# Reshaping a nanobody against an Rrf2 family regulator

The target is an Rrf2 family transcriptional regulator from candidate division WOR_3 bacterium SM23_60. The site is a mostly helical surface that combines hydrophobic and charged side chains, and the binder is a 114-residue nanobody. All structures and binding effects described here come from computation rather than measurement.

Target sequence: MKLMTRSRYAIRALLELAKQPPGEVLSLSIIAKRQRIKPNYLEQILFRLRQANLIKGKKGPGGGFFLARDPKKIRLKDIFDSVGETTAPLQCLLGKADKYCARVTPCPMQECWHELKSELDLFFSKHTLNDMCSRKTTLKKE

Starting nanobody: QVQLQESGGGLVQAGGSLRLSCAASGSVTIILAYGWYRQAPGKQREFVAISVLRSTGYAGSVKGRFTISRDNAKNTVYLQMNSLEPEDTAVYYCNVLDLLGDYWGQGTQVTVSA

Folding the sequences together gives this model.
């Protein structure tokens, strides 16, 4: 699945910044290297994150980026909105194509999509970057 | 990296039942969705069932016969397949949509004899 690519890169970049001691910065090049993101693509992501006030830049030698907010105050929804992504990416899990497929009316997926969208919107509004920084008790490591 | 371990496939007579399992391990963060897909020889991989948060969805050809369920504490998804037909014969693939990555199982063979 290739949807949510901008949001995933944004989360990965934000997690790198969250690992730093408060106020310490990371450069674009270090983030790109650690997360294996093409620098030009990461630059676009960081620009959007900065425009949304999720990160700030520090100019000069030793400059870079740092979080503008506590990870507990950065909702996953804020991250998706910052990079212009919606819950529409999940329509690909349900087999929706770019072209309308006129097989059956009403579409069998329509009712599921509305309920799913509501659940996803709520989920992303509840969860924060901080939830990604710490291990949840419901997840096991092997 | 997330590793998927599928089990429960095999040979069954028409009308029979099988239960597939798929357990996710490794660097799992937040699993948004579990899916089951299948591929018969010479055909494209097709959707079977999906579980996203509390919602489920099914392909029309399996609705009423197959049930997807999940155990979030075990990072495991199940597919209960009842009233199996020869047309259900395929390799079944587990799909896990984690917040940070998409993962596919190796597949497990299900064969339904007449």
């Amino acid at each position: 699945m290739k949807l949510m690519t901008r949001s995933r890169y944004a989360i990965r970049a934000l997690l790198e910044l969250a690992k730093q001691p408060p106020g310490e910065v990371l450069s674009l090049s270090i983030i790109a290297k650690r997360q294996r993101i093409k620098p030009n693509y990461l630059e676009q992501i960081l620009f959007r994150l900065r425009q949304a006030n999720l990160i700030k830049g520090k100019k000069g030698p030793g400059g870079g980026f740092f979080l503008a907010r506590d990870p507990k105050k950065i909702r996953l929804k804020d991250i998706f909105d910052s990079v212009g992504e919606t819950t529409a990416p999940l329509q690909c899990l349900l087999g929706k194509a770019d072209k309308y497929c006129a097989r059956v009316t009403p579409c069998p997926m329509q009712e599921c999509w509305h309920e799913l969208k509501s659940e996803l919107d709520l989920f992303f509004s509840k969860h924060t970057l901080n939830d990604m920084c710490s291990r949840k008790t419901t997840l096991k490591k092997e | 990296q997330v590793q998927l371990q599928e089990s429960g496939g095999g040979l069954v007579q028409a009308g029979g039942s099988l239960r597939l399992s798929c357990a996710a391990s490794g660097s799992v963060t937040i699993i948004l969705a579990y899916g089951w897909y299948r591929q018969a020889p010479g055909k494209q991989r097709e959707f079977v069932a999906i579980s996203v948060l509390r919602s489920t969805g099914y392909a029309g050809s399996v609705k009423g016969r197959f049930t997807i369920s999940r155990d979030n504490a075990k990072n495991t998804v199940y597919l209960q397949m009842n009233s199996l037909e020869p047309e259900d014969t395929a390799v079944y693939y587990c799909n896990v949509l984690d917040l940070l990555g998409d993962y596919w199982g190796q597949g497990t063979q299900v064969t339904v004899s007449a």

Residues are numbered sequentially along each chain, not by an antibody scheme, and mutations are always in the binder.

The starting design, our first lead, uses all three binding loops (CDRs). CDR1 lies against target Met4, Phe123, Phe124 and Met132, while CDR2 meets target Leu116, Glu119 and Leu120. CDR3 reaches target Ile11, Leu76 and Met132 and makes polar contacts with target Arg8.

## Variant 1: S55T and D102S

It would seem that S55T with D102S leaves predicted affinity about where it was. In CDR2, Ser55 only grazes target Leu116 and Glu119, whereas threonine rests against target Met109 and Cys112 and hydrogen-bonds to Glu119. In CDR3, removing Asp102 ends a salt bridge to target Arg8, and the backbone hydrogen bonds from binder Asp98 and Leu99 to that arginine also disappear. Gains and losses may cancel. Neither mutation is kept.

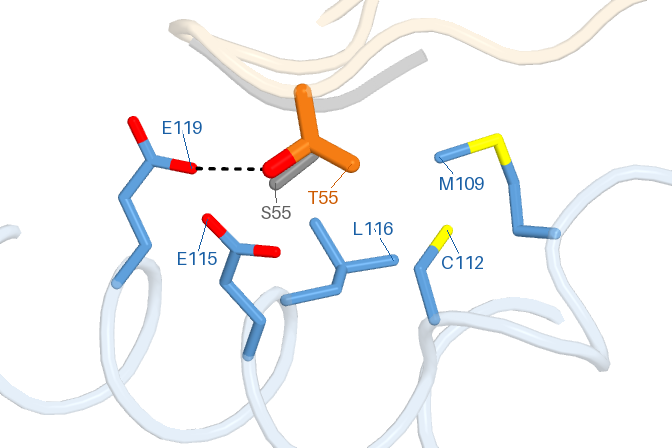
S55T is shown near target Met109, Cys112 and Glu119, with the old side chain gray, the new one orange and target residues blue. Each close-up shows one of several predicted models, with close polar atoms joined by dashes; the text follows the consensus of the predictions, so the two can differ.

## Variant 2: L32E and D98G

Given L32E and D98G, the model would expect greatly diminished binding. In the current lead, CDR1 Leu32 sits against target Met4, Phe123 and Phe124, and the backbone of CDR3 Asp98 bonds to target Arg8. The variant cannot be placed reliably, so its contacts are unknown. Burying a charge among phenylalanines is probably costly, and glycine may loosen the loop, but the effects cannot be separated. Both mutations are dropped.

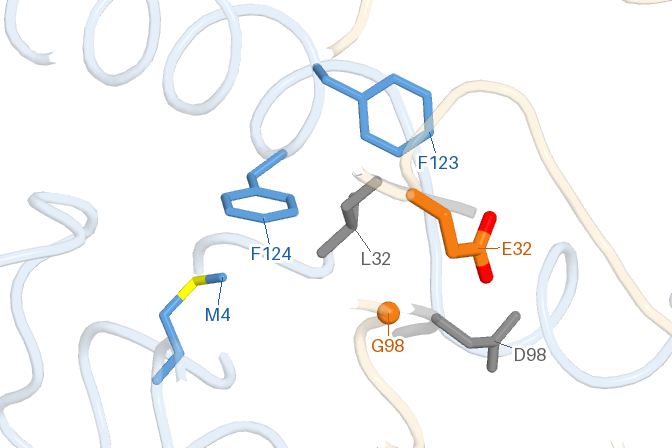
L32E and D98G are shown with target Met4, Phe123 and Phe124.

## Variant 3: L53F

With L53F, the modelled binder appears to hold the target far less tightly. Leu53 in CDR2 nestles against target Glu119 and Leu120, and with phenylalanine no dependable binding arrangement emerges. Both side chains are hydrophobic, which suggests that the larger, rigid ring does not fit. Leucine stays.

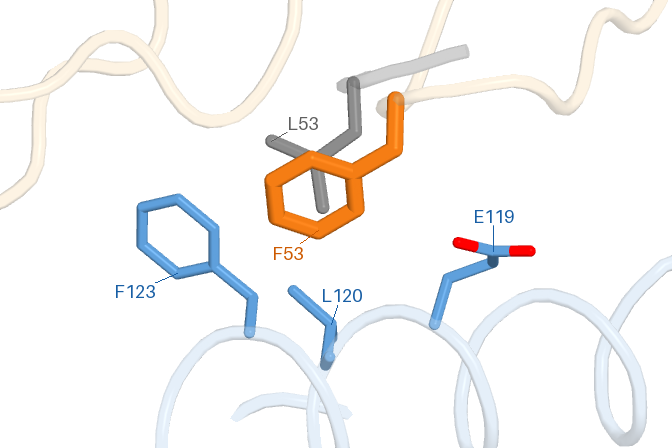
L53F is shown beside target Glu119, Leu120 and Phe123.

## Variant 4: S55N

S55N yields a binder predicted to be roughly on par with the current lead. Asparagine turns serine's glancing contacts into packing against target Leu116 and a hydrogen bond to target Glu119. A new hydrogen bond need not add affinity, perhaps because its partners must first give up bonds to water. The starting design remains the current lead.

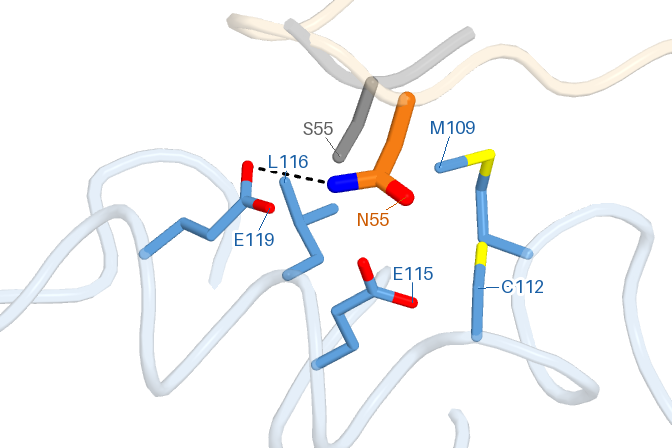
S55N is shown near target Glu115, Leu116 and Glu119.

## Variant 5: R54K and S55R

In the modelled complex, R54K with S55R is an affinity-enhancing change. Binder Arg54 forms a salt bridge with target Glu119, while its lysine replacement makes no lasting contact. The new Arg55 takes over as the binder shifts, pairing with target Glu115 and Glu119 and lying along Cys112 and Leu116.

Position 55 seems the better place from which to reach this acidic patch, although neither mutation is tested alone. Both enter the current lead.

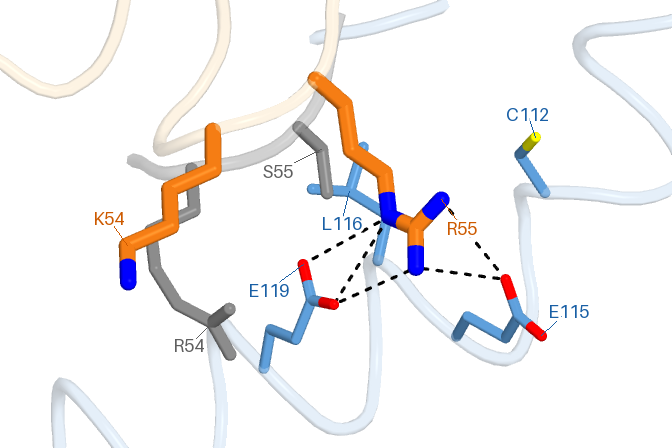
S55R and R54K are shown with target Cys112, Glu115, Leu116 and Glu119.

## Variant 6: R55K, G101W and D102K

By the calculations, R55K, G101W and D102K together appear to compromise binding severely. Binder Lys55 keeps the positive charge but not arginine's salt bridges. In CDR3, Trp101 reaches target Arg12 where glycine only skimmed Arg8, and Lys102 forfeits aspartate's salt bridge to Arg8. The binder moves, also losing its backbone hydrogen bonds to Arg8. Disrupted polar contacts in both loops plausibly outweigh the tryptophan contact. The current lead stands.

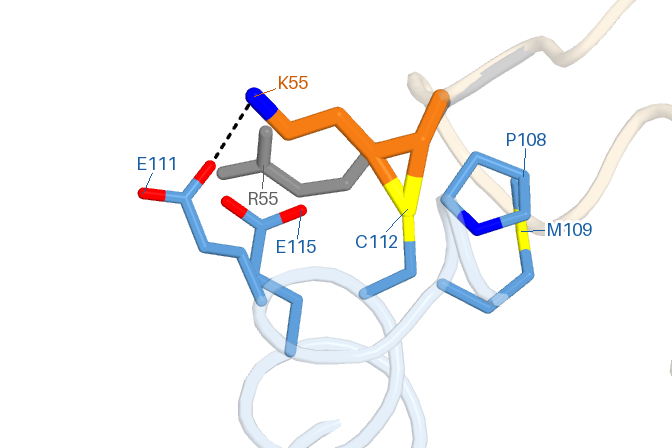
R55K is shown near target Met109, Cys112 and Glu115, with the old binder laid onto the new pose.

## Variant 7: T29V

T29V would seem to leave computed affinity essentially unchanged. Threonine and valine are similar in shape, and either one at this CDR1 position touches target Met132. The binder shifts and its Leu100 gains contact with target Arg8, without evident benefit. The hydroxyl looks dispensable, but the mutation is not adopted.

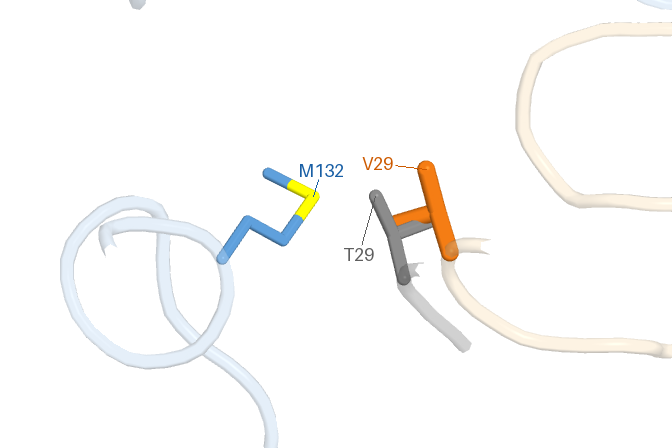
T29V is shown next to target Met132.

## Variant 8: G57I, L97T and L99Q

Given G57I, L97T and L99Q, much weaker binding is expected. In the current lead, CDR2 Gly57 and CDR3 Leu97 merely brush target Met109 and Arg8, respectively, while CDR3 Leu99 sits among target Ile11, Leu76 and Met132. No trustworthy complex emerges for the variant. Polar glutamine in that hydrophobic cluster is a reasonable suspect, though the other mutations may contribute. None is kept.

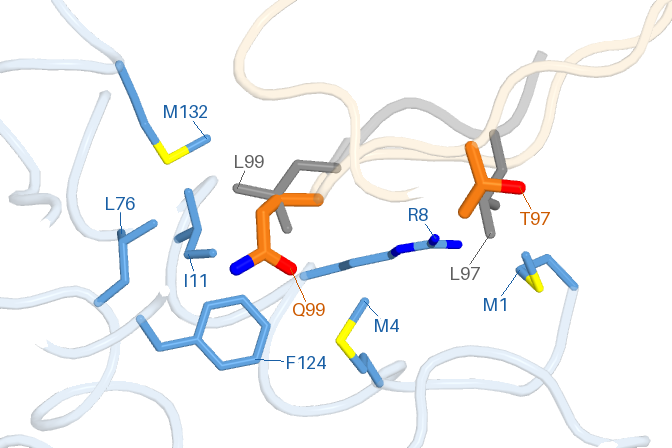
L99Q and L97T are shown with target Arg8, Ile11, Leu76 and Met132.

## Variant 9: L32T and L100D

With L32T and L100D, the binder is predicted to bind far less tightly. Its Leu32 normally leans on target Phe123 and Phe124, and its Leu100 contacts target Ile11 and Met132 while making a backbone hydrogen bond to Arg12. The variant's position on the target is uncertain. A hydroxyl and a carboxylate are probably poor partners for these greasy surfaces, and both leucines remain.

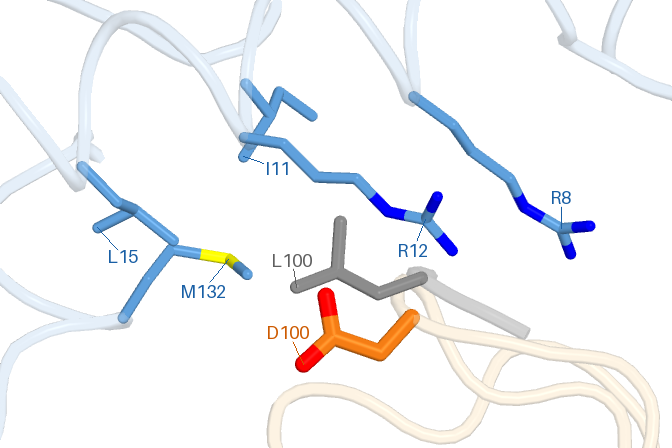
L100D is shown near target Ile11, Arg12 and Met132, with the variant laid onto the earlier design's pose.

## Variant 10: L99Y

The prediction for L99Y is a binder likely much looser than the current lead. Tyrosine replaces the CDR3 leucine that fits against target Ile11, Leu76 and Met132, and the model finds no convincing placement. This single mutation shows that position 99 is sensitive in its own right, possibly because the space cannot take a large ring with a polar tip. It is discarded.

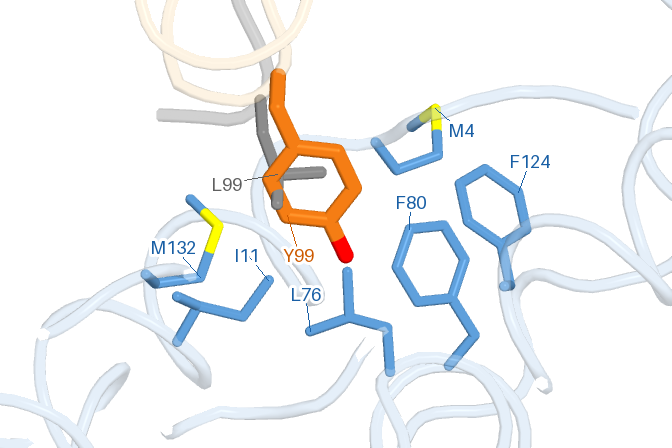
L99Y is shown among target Ile11, Leu76, Phe80, Phe124 and Met132.

## Variant 11: T29S, L97F and L99V

For the computed complex, the combination of T29S, L97F and L99V is affinity-enhancing. Where binder Leu97 hardly reached target Arg8, Phe97 spreads across target Met4, Cys92, Leu93 and Lys96. Binder Val99 keeps the backbone bond to target Arg8 and the Met132 contact but leaves Ile11 and Leu76, and binder Ser29 only skims target Met132 and Leu139. The nanobody resettles, bringing its Phe47 against target Cys101 and its Val52 against target Leu93.

The added aromatic packing is an attractive explanation, but it is not isolated from the other changes. All three mutations join the current lead.

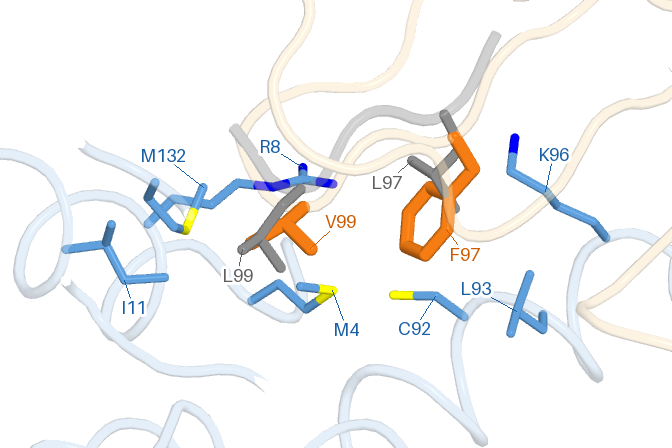
L99V and L97F are shown with target Met4, Arg8, Cys92, Leu93 and Met132.

## Variant 12: R55T, F97N and V99L

According to the model, R55T, F97N and V99L appear to weaken binding sharply. Binder Thr55 offers a hydrogen bond to target Glu119 in place of arginine's salt bridges. Binder Asn97 leaves the patch around target Cys92 and Leu93 for target Met1. The restored Leu99 meets target Phe123, Phe124 and Met132, apparently without making up for the lost charge pairing and ring contacts. The current lead is retained.

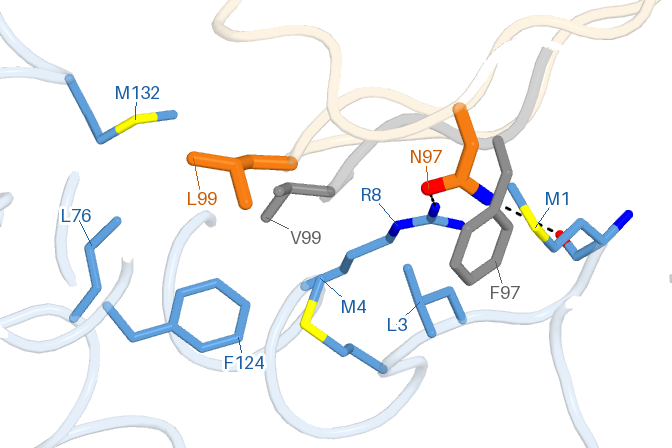
V99L and F97N are shown with target Met1, Met4, Phe124 and Met132.

## Variant 13: I50W, R55Y and T56E

It would seem that I50W, R55Y and T56E leave predicted affinity lower. In CDR2, Trp50 reaches target Leu94 and Met109, where isoleucine only grazed Leu93, and position 56 makes no stable contact before or after. Binder Tyr55 lies along target Glu115, Leu116 and Glu119 but cannot form salt bridges. Extra packing may be a poor substitute for charge here, although the shifted binder also loses its Val52 contact with target Leu93 and its Phe97 contact with target Cys92. Nothing is carried forward.

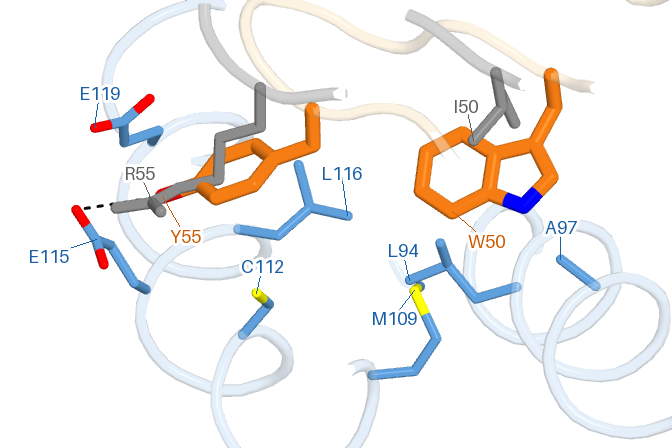
R55Y and I50W are shown with target Leu94, Met109, Glu115 and Glu119.

## Variant 14: L32V

Given L32V, the model would expect improved binding. The shorter CDR1 side chain keeps its contact with target Phe124 and gives up Phe123. As the nanobody shifts, its Ile30 gains target Met132, its Phe97 gains target Pro89 and its Val99 gains target Leu76. Binder Phe47 leaves target Cys101, and binder Asp102 loses a salt bridge to target Lys96.

A smaller residue that is still hydrophobic may let neighboring side chains seat better. L32V becomes part of the current lead.

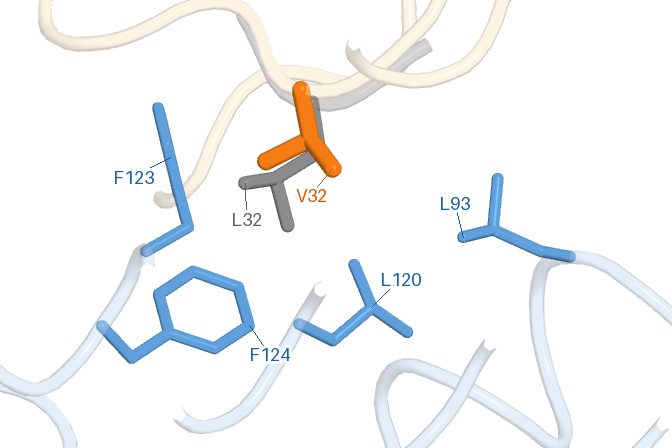
L32V is shown near target Leu93, Leu120, Phe123 and Phe124.

## Variant 15: R55E and G57R

With R55E and G57R, the modelled binder appears to grip the target less tightly. Binder Glu55 puts a negative charge beside target Glu115 and Glu119, probably turning attraction into repulsion. Binder Arg57 touches target Cys112, where glycine had no lasting contact, but this does not seem to compensate. Neither mutation is kept.

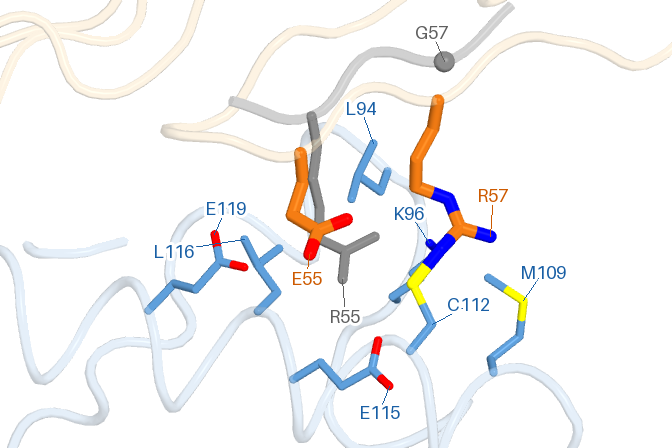
R55E and G57R are shown with target Cys112, Glu115 and Glu119.

## The final design

The best design is variant 14, carrying T29S, L32V, R54K, S55R, L97F and L99V. It is predicted to bind far better than the starting nanobody, and its interface is modelled with confidence.

Final sequence: QVQLQESGGGLVQAGGSLRLSCAASGSVSIIVAYGWYRQAPGKQREFVAISVLKRTGYAGSVKGRFTISRDNAKNTVYLQMNSLEPEDTAVYYCNVFDVLGDYWGQGTQVTVSA

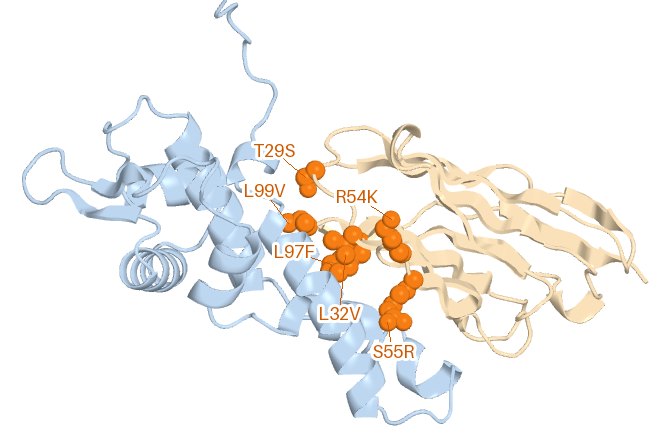
The whole final complex is shown with the target pale blue, the binder pale orange and side chains that differ from the start as orange spheres.

## What this target wants from a binder

The predictions favor a closely fitted hydrophobic interface supported by specific polar contacts. At binder position 55 they prefer arginine, paired with target Glu115 and Glu119. Every variant that replaces it fares worse, though each carries other mutations too. In CDR3 they favor Phe97 across target Met4, Pro89, Cys92 and Leu93, Val99 against target Leu76 and Met132, and Leu100 against target Ile11 and Met132. The backbone at binder positions 98 and 99 stays hydrogen-bonded to target Arg8.

Elsewhere, the favored binder side chains are mostly aliphatic: Ile30 near target Phe123, His127 and Met132, a compact Val32 on target Phe124, Val52 on target Leu93 and Leu116, and Leu53 beside target Leu120. The predictions argue against phenylalanine at binder position 53 and tyrosine at 99. On the less direct evidence of combined mutations, they also discourage negative charge at 55 and polar or charged side chains at 32, 97, 99 and 100.